Biochemist: The target is a BolA family transcriptional regulator from a Planctomycetota bacterium, or possibly one domain of it. Its site spans a helical face, a neighboring strand and nearby loops, and the binder is an antibody Fv.

The target sequence is MENQDIAKIITDAISGASCEVTDLTGTADHWGVKVVWSGFAELPLIQQHKKVMEAVRPYMTDGTNEIHAVQISTFSEND

The starting Fv is VH: QVQLQQSGPGLVKPSQTLSLTCTVAGGSVGEVNAEESWIRQPAGKGLEWIGRIRRGGRTFYNPSLKSRVTISVDTSKNQFSLRLSSVTAEDTAVYYCAREYLEDFGEIQLKQVWGKGTTVTVSS VL: AIRMTQSPSSLSASVGDRVTITCQASQDIDDSLNWYQQKPGKAPKLLIYVASRPQTGVPSRFSGSGFGTDFTFTISSLQPEDIATYYCQQTYSNPYTFGQGTKLEIK

Backbone model:
Amino acid sequence: MENQDIAKIITDAISGASCEVTDLTGTADHWGVKVVWSGFAELPLIQQHKKVMEAVRPYMTDGTNEIHAVQISTFSEND
Amino acid sequence: QVQLQQSGPGLVKPSQTLSLTCTVAGGSVGEVNAEESWIRQPAGKGLEWIGRIRRGGRTFYNPSLKSRVTISVDTSKNQFSLRLSSVTAEDTAVYYCAREYLEDFGEIQLKQVWGKGTTVTVSS
Amino acid sequence: AIRMTQSPSSLSASVGDRVTITCQASQDIDDSLNWYQQKPGKAPKLLIYVASRPQTGVPSRFSGSGFGTDFTFTISSLQPEDIATYYCQQTYSNPYTFGQGTKLEIK
């Protein structure tokens, strides 16, 4: 998988979101994802992170195992 | 790991402003994956959520207190604070600060820490 | 505000018993439900978040389940140190609200 594949998975699941993706290890299986979506404003942090994790879950250990780990950061607006 | 130190006076006169401070150790106030909050508990009674503050200074308050409450951060001292104006005897309670944060090491893990509480009495 | 109703308000049980506490929300809150343990003179301690996930370090005898309006907290085998008051809390919408608590005593 490549950076834009990860970003598309997330932005398809969370309409209106933007996503910045980093390959943390250079092995294309440990990803940093920064997700900006105005809908996060009213959600507690755990629900924000769950929404992102659910989008990538099919590709993690219990799915295709293409993604081994994600580090999630969520924002309701650009800083 | 993360610990919270509460400070502030235990006695406040009616009509005055209650001011409490919570210092964060082992983490930074305003981190993207953390939020800070205040909760109170009258003696022998249940818990009442007062409000929370997240990065960028955005606050959410209990509507029952909104006109009287301010929660703020001081990043230089790594502190967050509660101010409750125009207090009455009904504001007598134990006040807790709390911090919630996330660690995403393969799975999402939520961690929550609480201060030990400050007993505040509103009395003439 | 969303009202949270716990049942029972107090409970007495023996060491080794299975203990069940319920919490009902006045509206659908999905899984946005926490469970806390509070011992006398201490701050509450988060045990379970998002209805069913234990916080790291919480003993495996503590569990939670539910979705929507009806939630259950279980202690599979009661221990002497589990004497406390237990609270549910919804985090679905502001203001966050707690149940009135369940006082658990050992016979």

How should I read the results?

Structural biologist: All structures are computed rather than measured, so every effect on binding is a prediction. H: and L: mark the antibody's heavy and light chains, each numbered sequentially; residues without a prefix, such as histidine H49, belong to the target. Each variant is built on the template, the best design so far, and compared with it.

Biochemist: What does H:D104V/L:S32Q/L:Y96M do?

Structural biologist: Predicted affinity decreases sharply. H:D104, in CDR-H3, hydrogen-bonds to H49, whereas valine cannot and only grazes V70. H:N33 also loses its bond to the I72 backbone. L:Q32 keeps the bond to Q47 and L:M96 settles against P44, so I suspect the lost heavy-chain bonds, though no mutation is isolated.

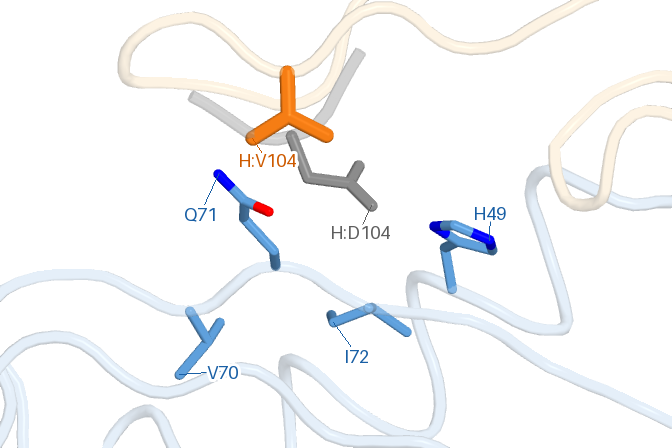
H:D104V near H49, V70, Q71 and I72, with the old side chain gray, the new one orange and target residues blue. Throughout, dashed lines are the polar contacts of just the one model drawn; only those that persist from model to model count as bonds in the text.

Biochemist: And H:R52K/H:L110P/L:S32Y?

Structural biologist: Predicted binding is about unchanged, so the template stays. Proline gives up the contact of H:L110 with I46. In CDR-L1, tyrosine trades serine's hydrogen bond to Q47 for a broader fit against I46, Q47 and K50, which may compensate. H:K52, like the arginine, is peripheral.

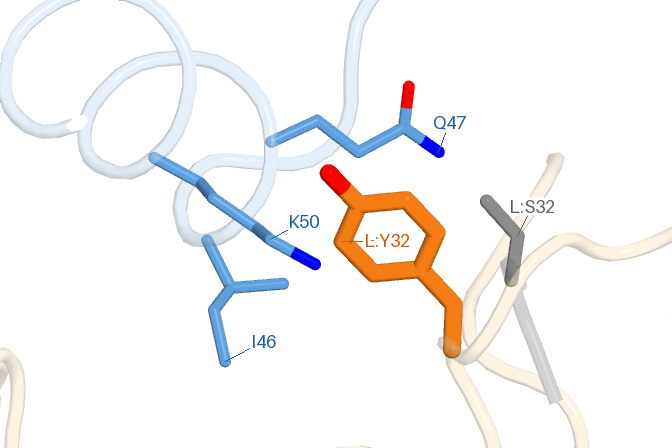
L:S32Y beside I46, Q47 and K50.

Biochemist: How does H:L102V/H:D104S/L:R53T fare?

Structural biologist: It comes out level in the prediction and is not kept. H:V102 covers L45, I46 and H49 as leucine does. H:S104 still hydrogen-bonds to H49, suggesting that this bond needs no negative charge. L:T53 removes a positive charge near R57, without an overall gain.

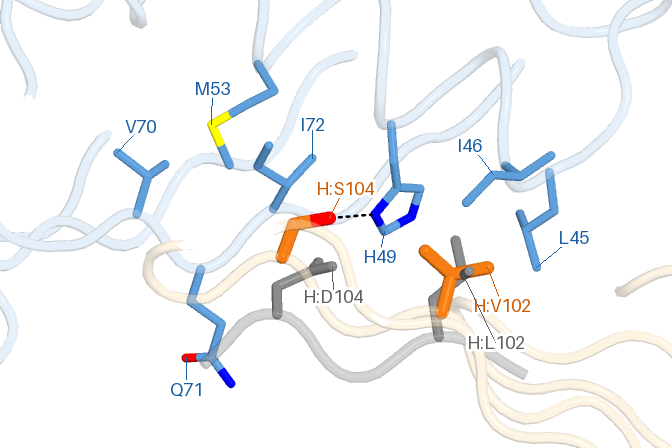
H:D104S and H:L102V with L45, I46, H49 and I72.

Biochemist: What about H:L102F/H:E107Y/L:D31S?

Structural biologist: This is expected to be a weaker binder. H:F102 meets the same residues as leucine, but the salt bridges from H:E107 to R57 and L:D31 to K50 disappear. Tyrosine merely brushes M53, while serine hydrogen-bonds to K50 but lets go of Q47. Removing acidic partners from this basic stretch of helix is a plausible cost.

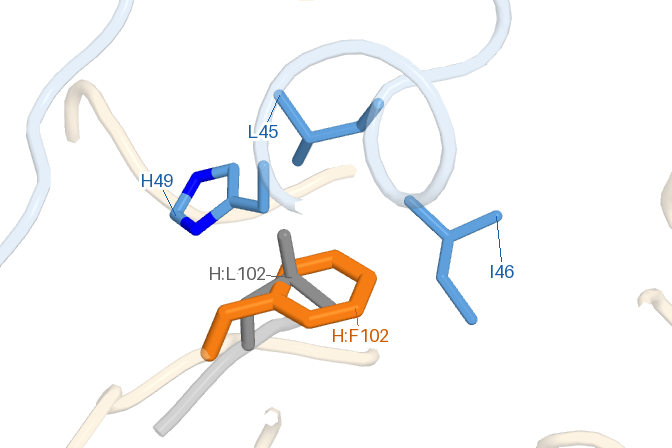
H:L102F against L45, I46 and H49.

Biochemist: What happens with H:N33L/H:E35W/H:E100V?

Structural biologist: It is far less likely to bind, by the model, which finds no reliable placement for the antibody. In the template's CDR-H1, H:N33 hydrogen-bonds to H49 and the I72 backbone, and H:E35 rests against L45; H:E100 has no lasting target contact. Leucine's side chain cannot make those bonds, and tryptophan may crowd the site, but that is conjecture.

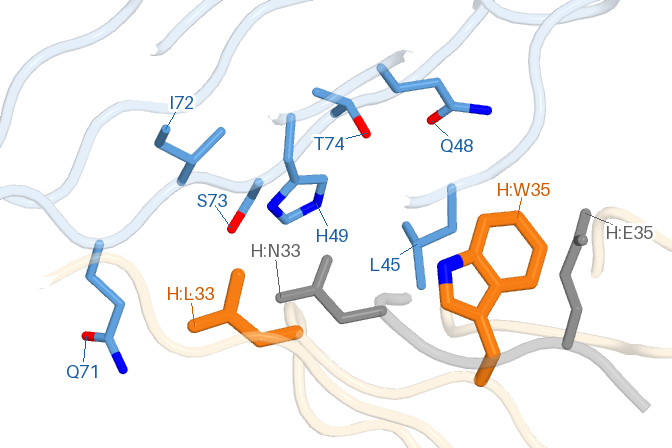
H:N33L and H:E35W near L45, H49 and I72.

Biochemist: And H:R52Q/H:R54Y/H:L110Y?

Structural biologist: The combination is predicted to diminish binding. H:R54, in CDR-H2, bonds to the backbone at A41 and L43, and tyrosine retains only the L43 bond. H:Q52 loses arginine's faint contacts with that region, while H:Y110 still meets I46. Arginine's several hydrogen-bond donors may suit these backbone carbonyls better.

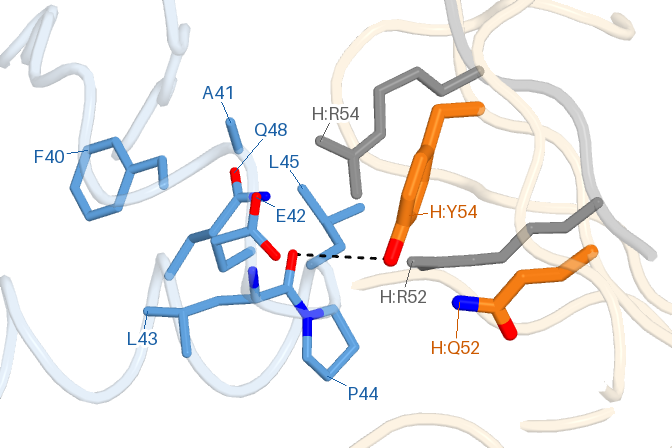
H:R54Y and H:R52Q beside A41, E42, L43 and P44.

Biochemist: Where does H:R54K/H:L102Y/L:S32R land?

Structural biologist: Far behind in the prediction, with no dependable binding arrangement. Lysine may not reproduce the backbone bonds of H:R54, tyrosine may fit poorly where H:L102 meets L45, I46 and H49, and arginine replaces the small Q47 partner L:S32 with a positive charge near K50. I cannot tell which matters.

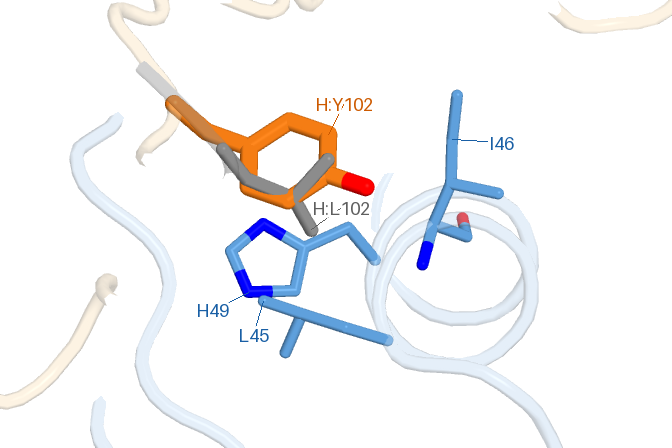
H:L102Y near L45, I46 and H49.

Biochemist: What does H:F105G/H:G106K/L:N94S give?

Structural biologist: Predicted affinity increases, and this becomes the template. H:F105 has no persistent target contact, but glycine there forms a backbone-to-backbone hydrogen bond with V70, and H:D104 gains a backbone bond to Q71. Glycine's flexibility may let CDR-H3 lie along the strand. H:K106 only skims M53, M60, H68 and A69, and L:S94 drops a faint contact with E42.

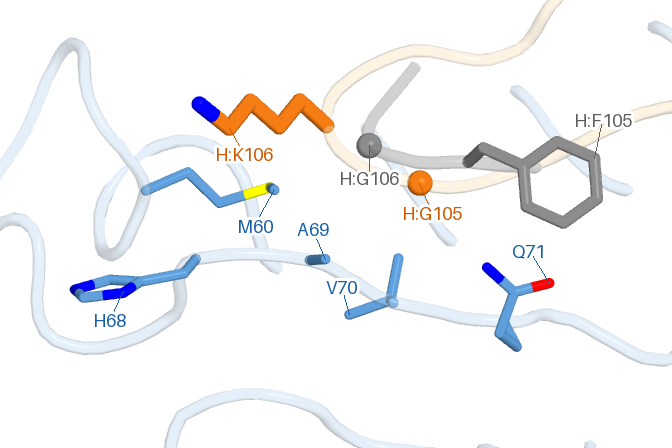
H:F105G and H:G106K near M60, H68, A69, V70 and Q71.

Biochemist: From there, what about H:R55Y/H:G105F/H:K106P?

Structural biologist: Expected binding stays about the same, so the template stands. H:R55 only grazes F75 in this template, whereas tyrosine nestles against L45 and F75 and hydrogen-bonds to T74, including its backbone. Meanwhile H:F105 lies against H68 and A69, H:P106 makes no lasting contact, and the backbone bonds to V70 and Q71 vanish. Gains and losses may cancel.

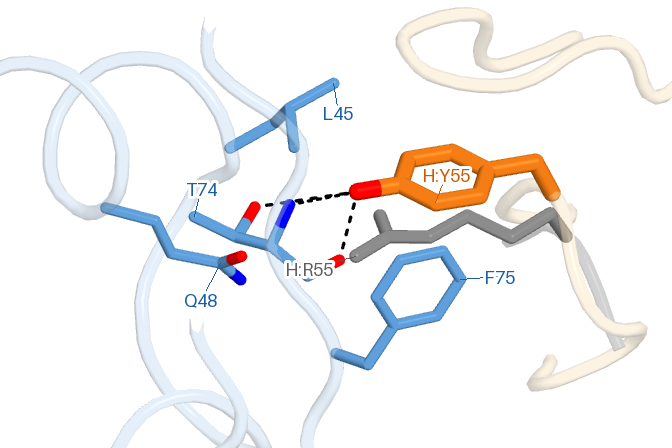
H:R55Y with L45, T74 and F75.

Biochemist: And H:R55P/H:E107D/L:S32G?

Structural biologist: Predicted affinity holds steady, and none is carried forward. The shorter H:D107 still forms the salt bridge with R57. H:P55 sacrifices only a marginal touch on F75, and L:G32 loses the hydrogen bond to Q47, which therefore appears dispensable here.

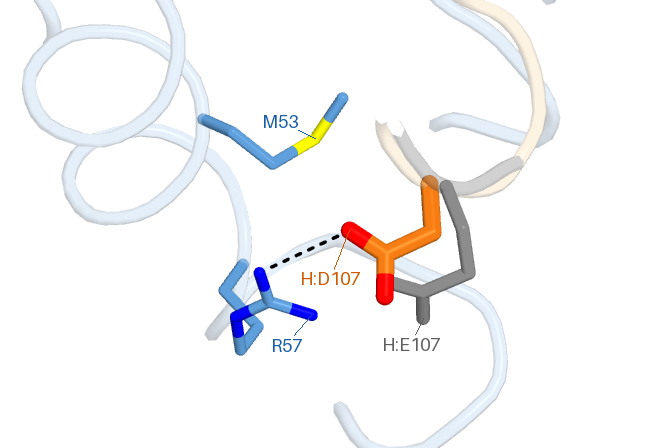
H:E107D near M53 and R57.

Biochemist: How about H:N33Y/H:E35T/L:Y92Q?

Structural biologist: It comes out behind in the prediction. H:Y33 keeps the I72 backbone bond and engages S73 but leaves H49, as do the H:D104 hydrogen bond and the H:V102-position contact made here by leucine. H:T35 hardly reaches L45, and L:Q92 adds only faint contacts with E42 and L43. The looser hold on H49 is a likely explanation.

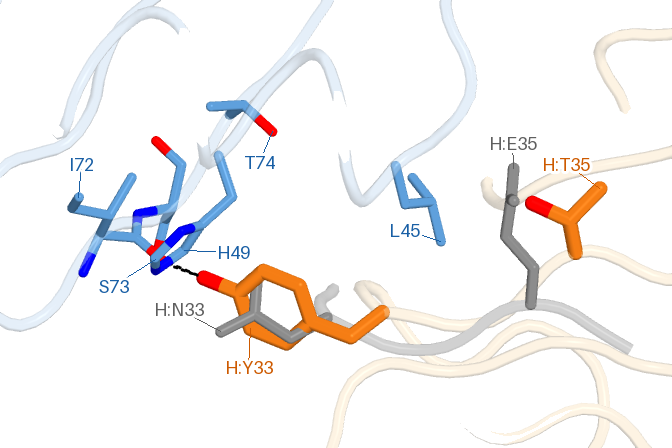
H:N33Y and H:E35T near L45, H49, I72 and S73.

Biochemist: What follows from H:E35L/H:L102H/H:D104L?

Structural biologist: Binding is predicted to diminish. H:L35 still meets L45, and H:H102 keeps leucine's contacts while adding a hydrogen bond to H49. However, H:L104 loses aspartate's bonds to H49 and the I72 backbone, and H:R54 loses its bonds to A41 and L43. The new histidine bond apparently cannot offset these changes.

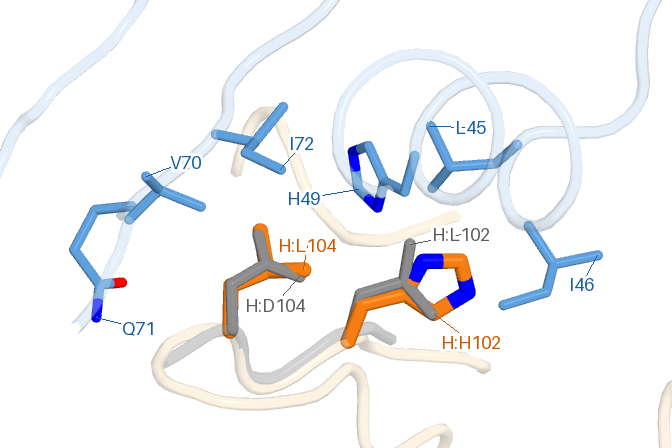
H:D104L and H:L102H with L45, I46, H49, Q71 and I72.

Biochemist: And H:R54Y/H:R58I/H:D104Y?

Structural biologist: This is expected to be a much weaker binder. H:Y54 abandons A41 and L43 for Q48 and T74, and H:I58 shifts from grazing A41 to grazing S76. H:Y104 preserves the bonds to H49 and I72, yet those to V70 and Q71 go. Bonding to H49 thus seems insufficient when bulky replacements accompany a rearranged interface.

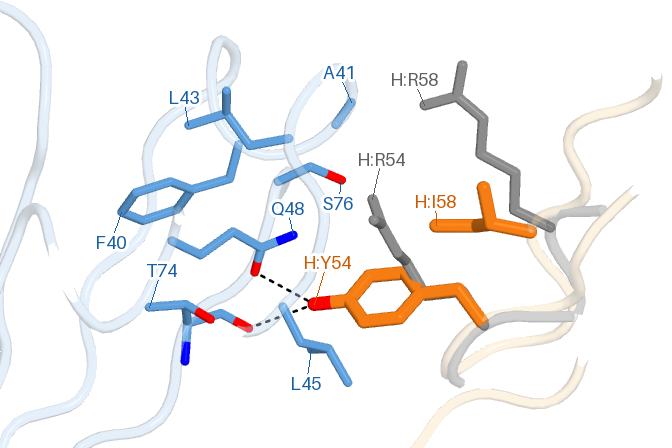
H:R54Y and H:R58I near A41, L43, Q48, T74 and S76.

Biochemist: What does H:R55Y/H:L102V/L:L33V do?

Structural biologist: It is predicted to boost binding and becomes the template. H:Y55 again replaces a faint F75 contact with ring packing against L45 and F75 and hydrogen bonds to T74, this time with H:G105 in place. H:V102 keeps leucine's partners, and L:V33 stays off the target. Tyrosine is the likeliest contributor, although it is not tested alone.

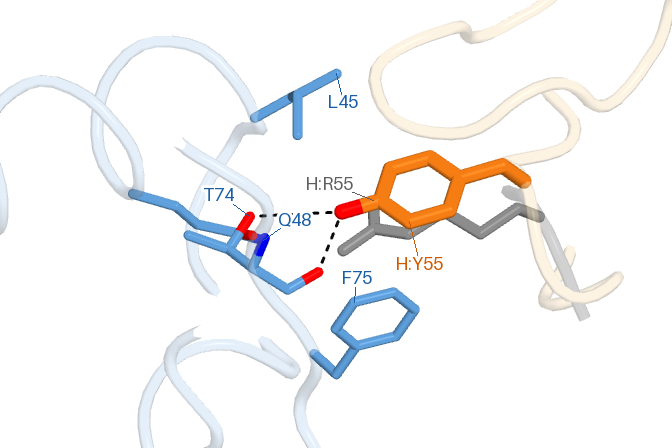
H:R55Y beside L45, T74 and F75.

Biochemist: How does H:E103T/H:I108V/L:Y96E compare?

Structural biologist: It comes out ahead in the prediction, and all three mutations are kept. H:V108 adds I46 to isoleucine's contacts with H49, K50 and M53. H:T103, like glutamate, has no stable target contact, and L:E96 gives up tyrosine's contact with P44. The H:R54 bond to A41, the H:D104 bond to Q71 and a salt bridge from H:R58 to E42 also go, so the contacts do not readily explain the gain.

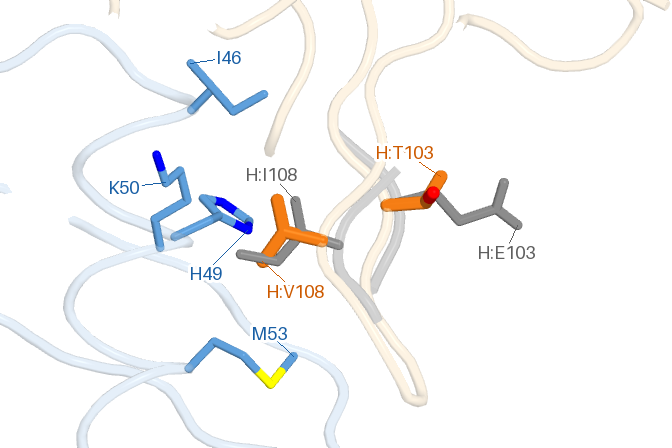
H:I108V and H:E103T near I46, H49, K50 and M53.

Biochemist: And H:R58Q/H:G105R/H:E107D?

Structural biologist: Predicted affinity decreases. Each replacement keeps its predecessor's contact: H:Q58 with A41, H:R105 with the V70 backbone and H:D107 with R57. Glycine is therefore not required for the V70 bond. Elsewhere, H:Y55 loses L45 and its bonds to T74, which may account for the decline, though the responsible mutation is unclear.

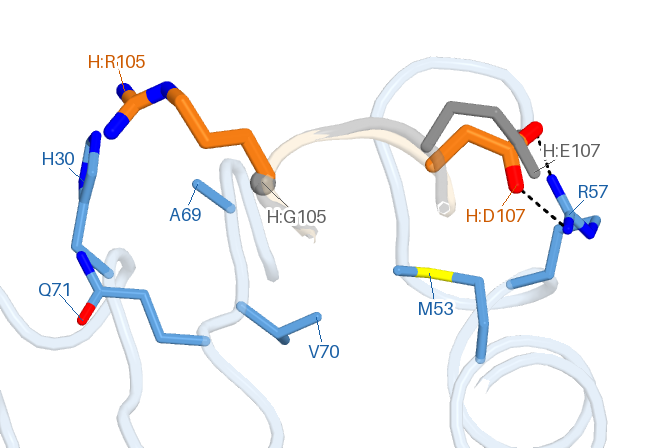
H:G105R and H:E107D near R57, A69, V70 and Q71.

Biochemist: Which design is best overall?

Structural biologist: The one carrying H:R55Y/H:L102V/H:E103T/H:F105G/H:G106K/H:I108V and L:L33V/L:N94S/L:Y96E. It is expected to be a much stronger binder than the starting Fv, and its interface is modeled with confidence.

Its sequence is VH: QVQLQQSGPGLVKPSQTLSLTCTVAGGSVGEVNAEESWIRQPAGKGLEWIGRIRYGGRTFYNPSLKSRVTISVDTSKNQFSLRLSSVTAEDTAVYYCAREYVTDGKEVQLKQVWGKGTTVTVSS VL: AIRMTQSPSSLSASVGDRVTITCQASQDIDDSVNWYQQKPGKAPKLLIYVASRPQTGVPSRFSGSGFGTDFTFTISSLQPEDIATYYCQQTYSSPETFGQGTKLEIK

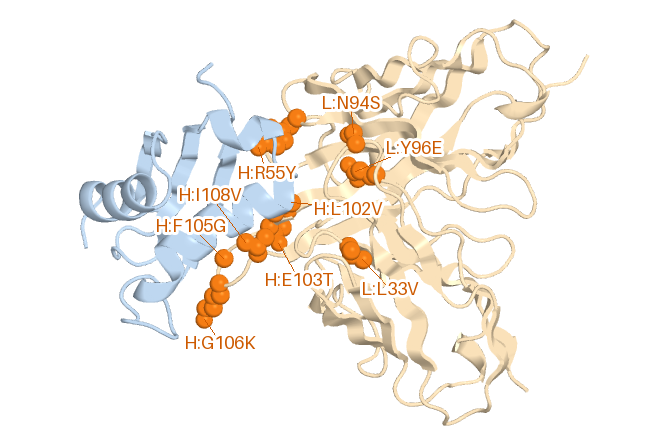
The whole final complex, with the target pale blue, the binder pale orange and side chains that differ from the start as orange spheres.

Biochemist: What does this target want from a binder?

Structural biologist: The predictions favor compact hydrophobic side chains against the helical face of L45, I46, H49 and M53, supplied by H:V102 and H:V108. They favor small polar partners for H49 and the I72 backbone, H:N33 and H:D104, with serine apparently tolerated at H:104. Acidic H:E107 and L:D31 complement R57 and K50. Around that core, H:G105 pairs with the V70 backbone, H:Y55 joins L45, T74 and F75, and H:R54 holds the L43 backbone.

Because mutations come in groups, the cautions are inferences. The predictions argue against replacing H:N33 or H:R54, putting hydrophobic or bulky residues at H:104, placing rings at H:102, or removing both acidic partners of the helix together.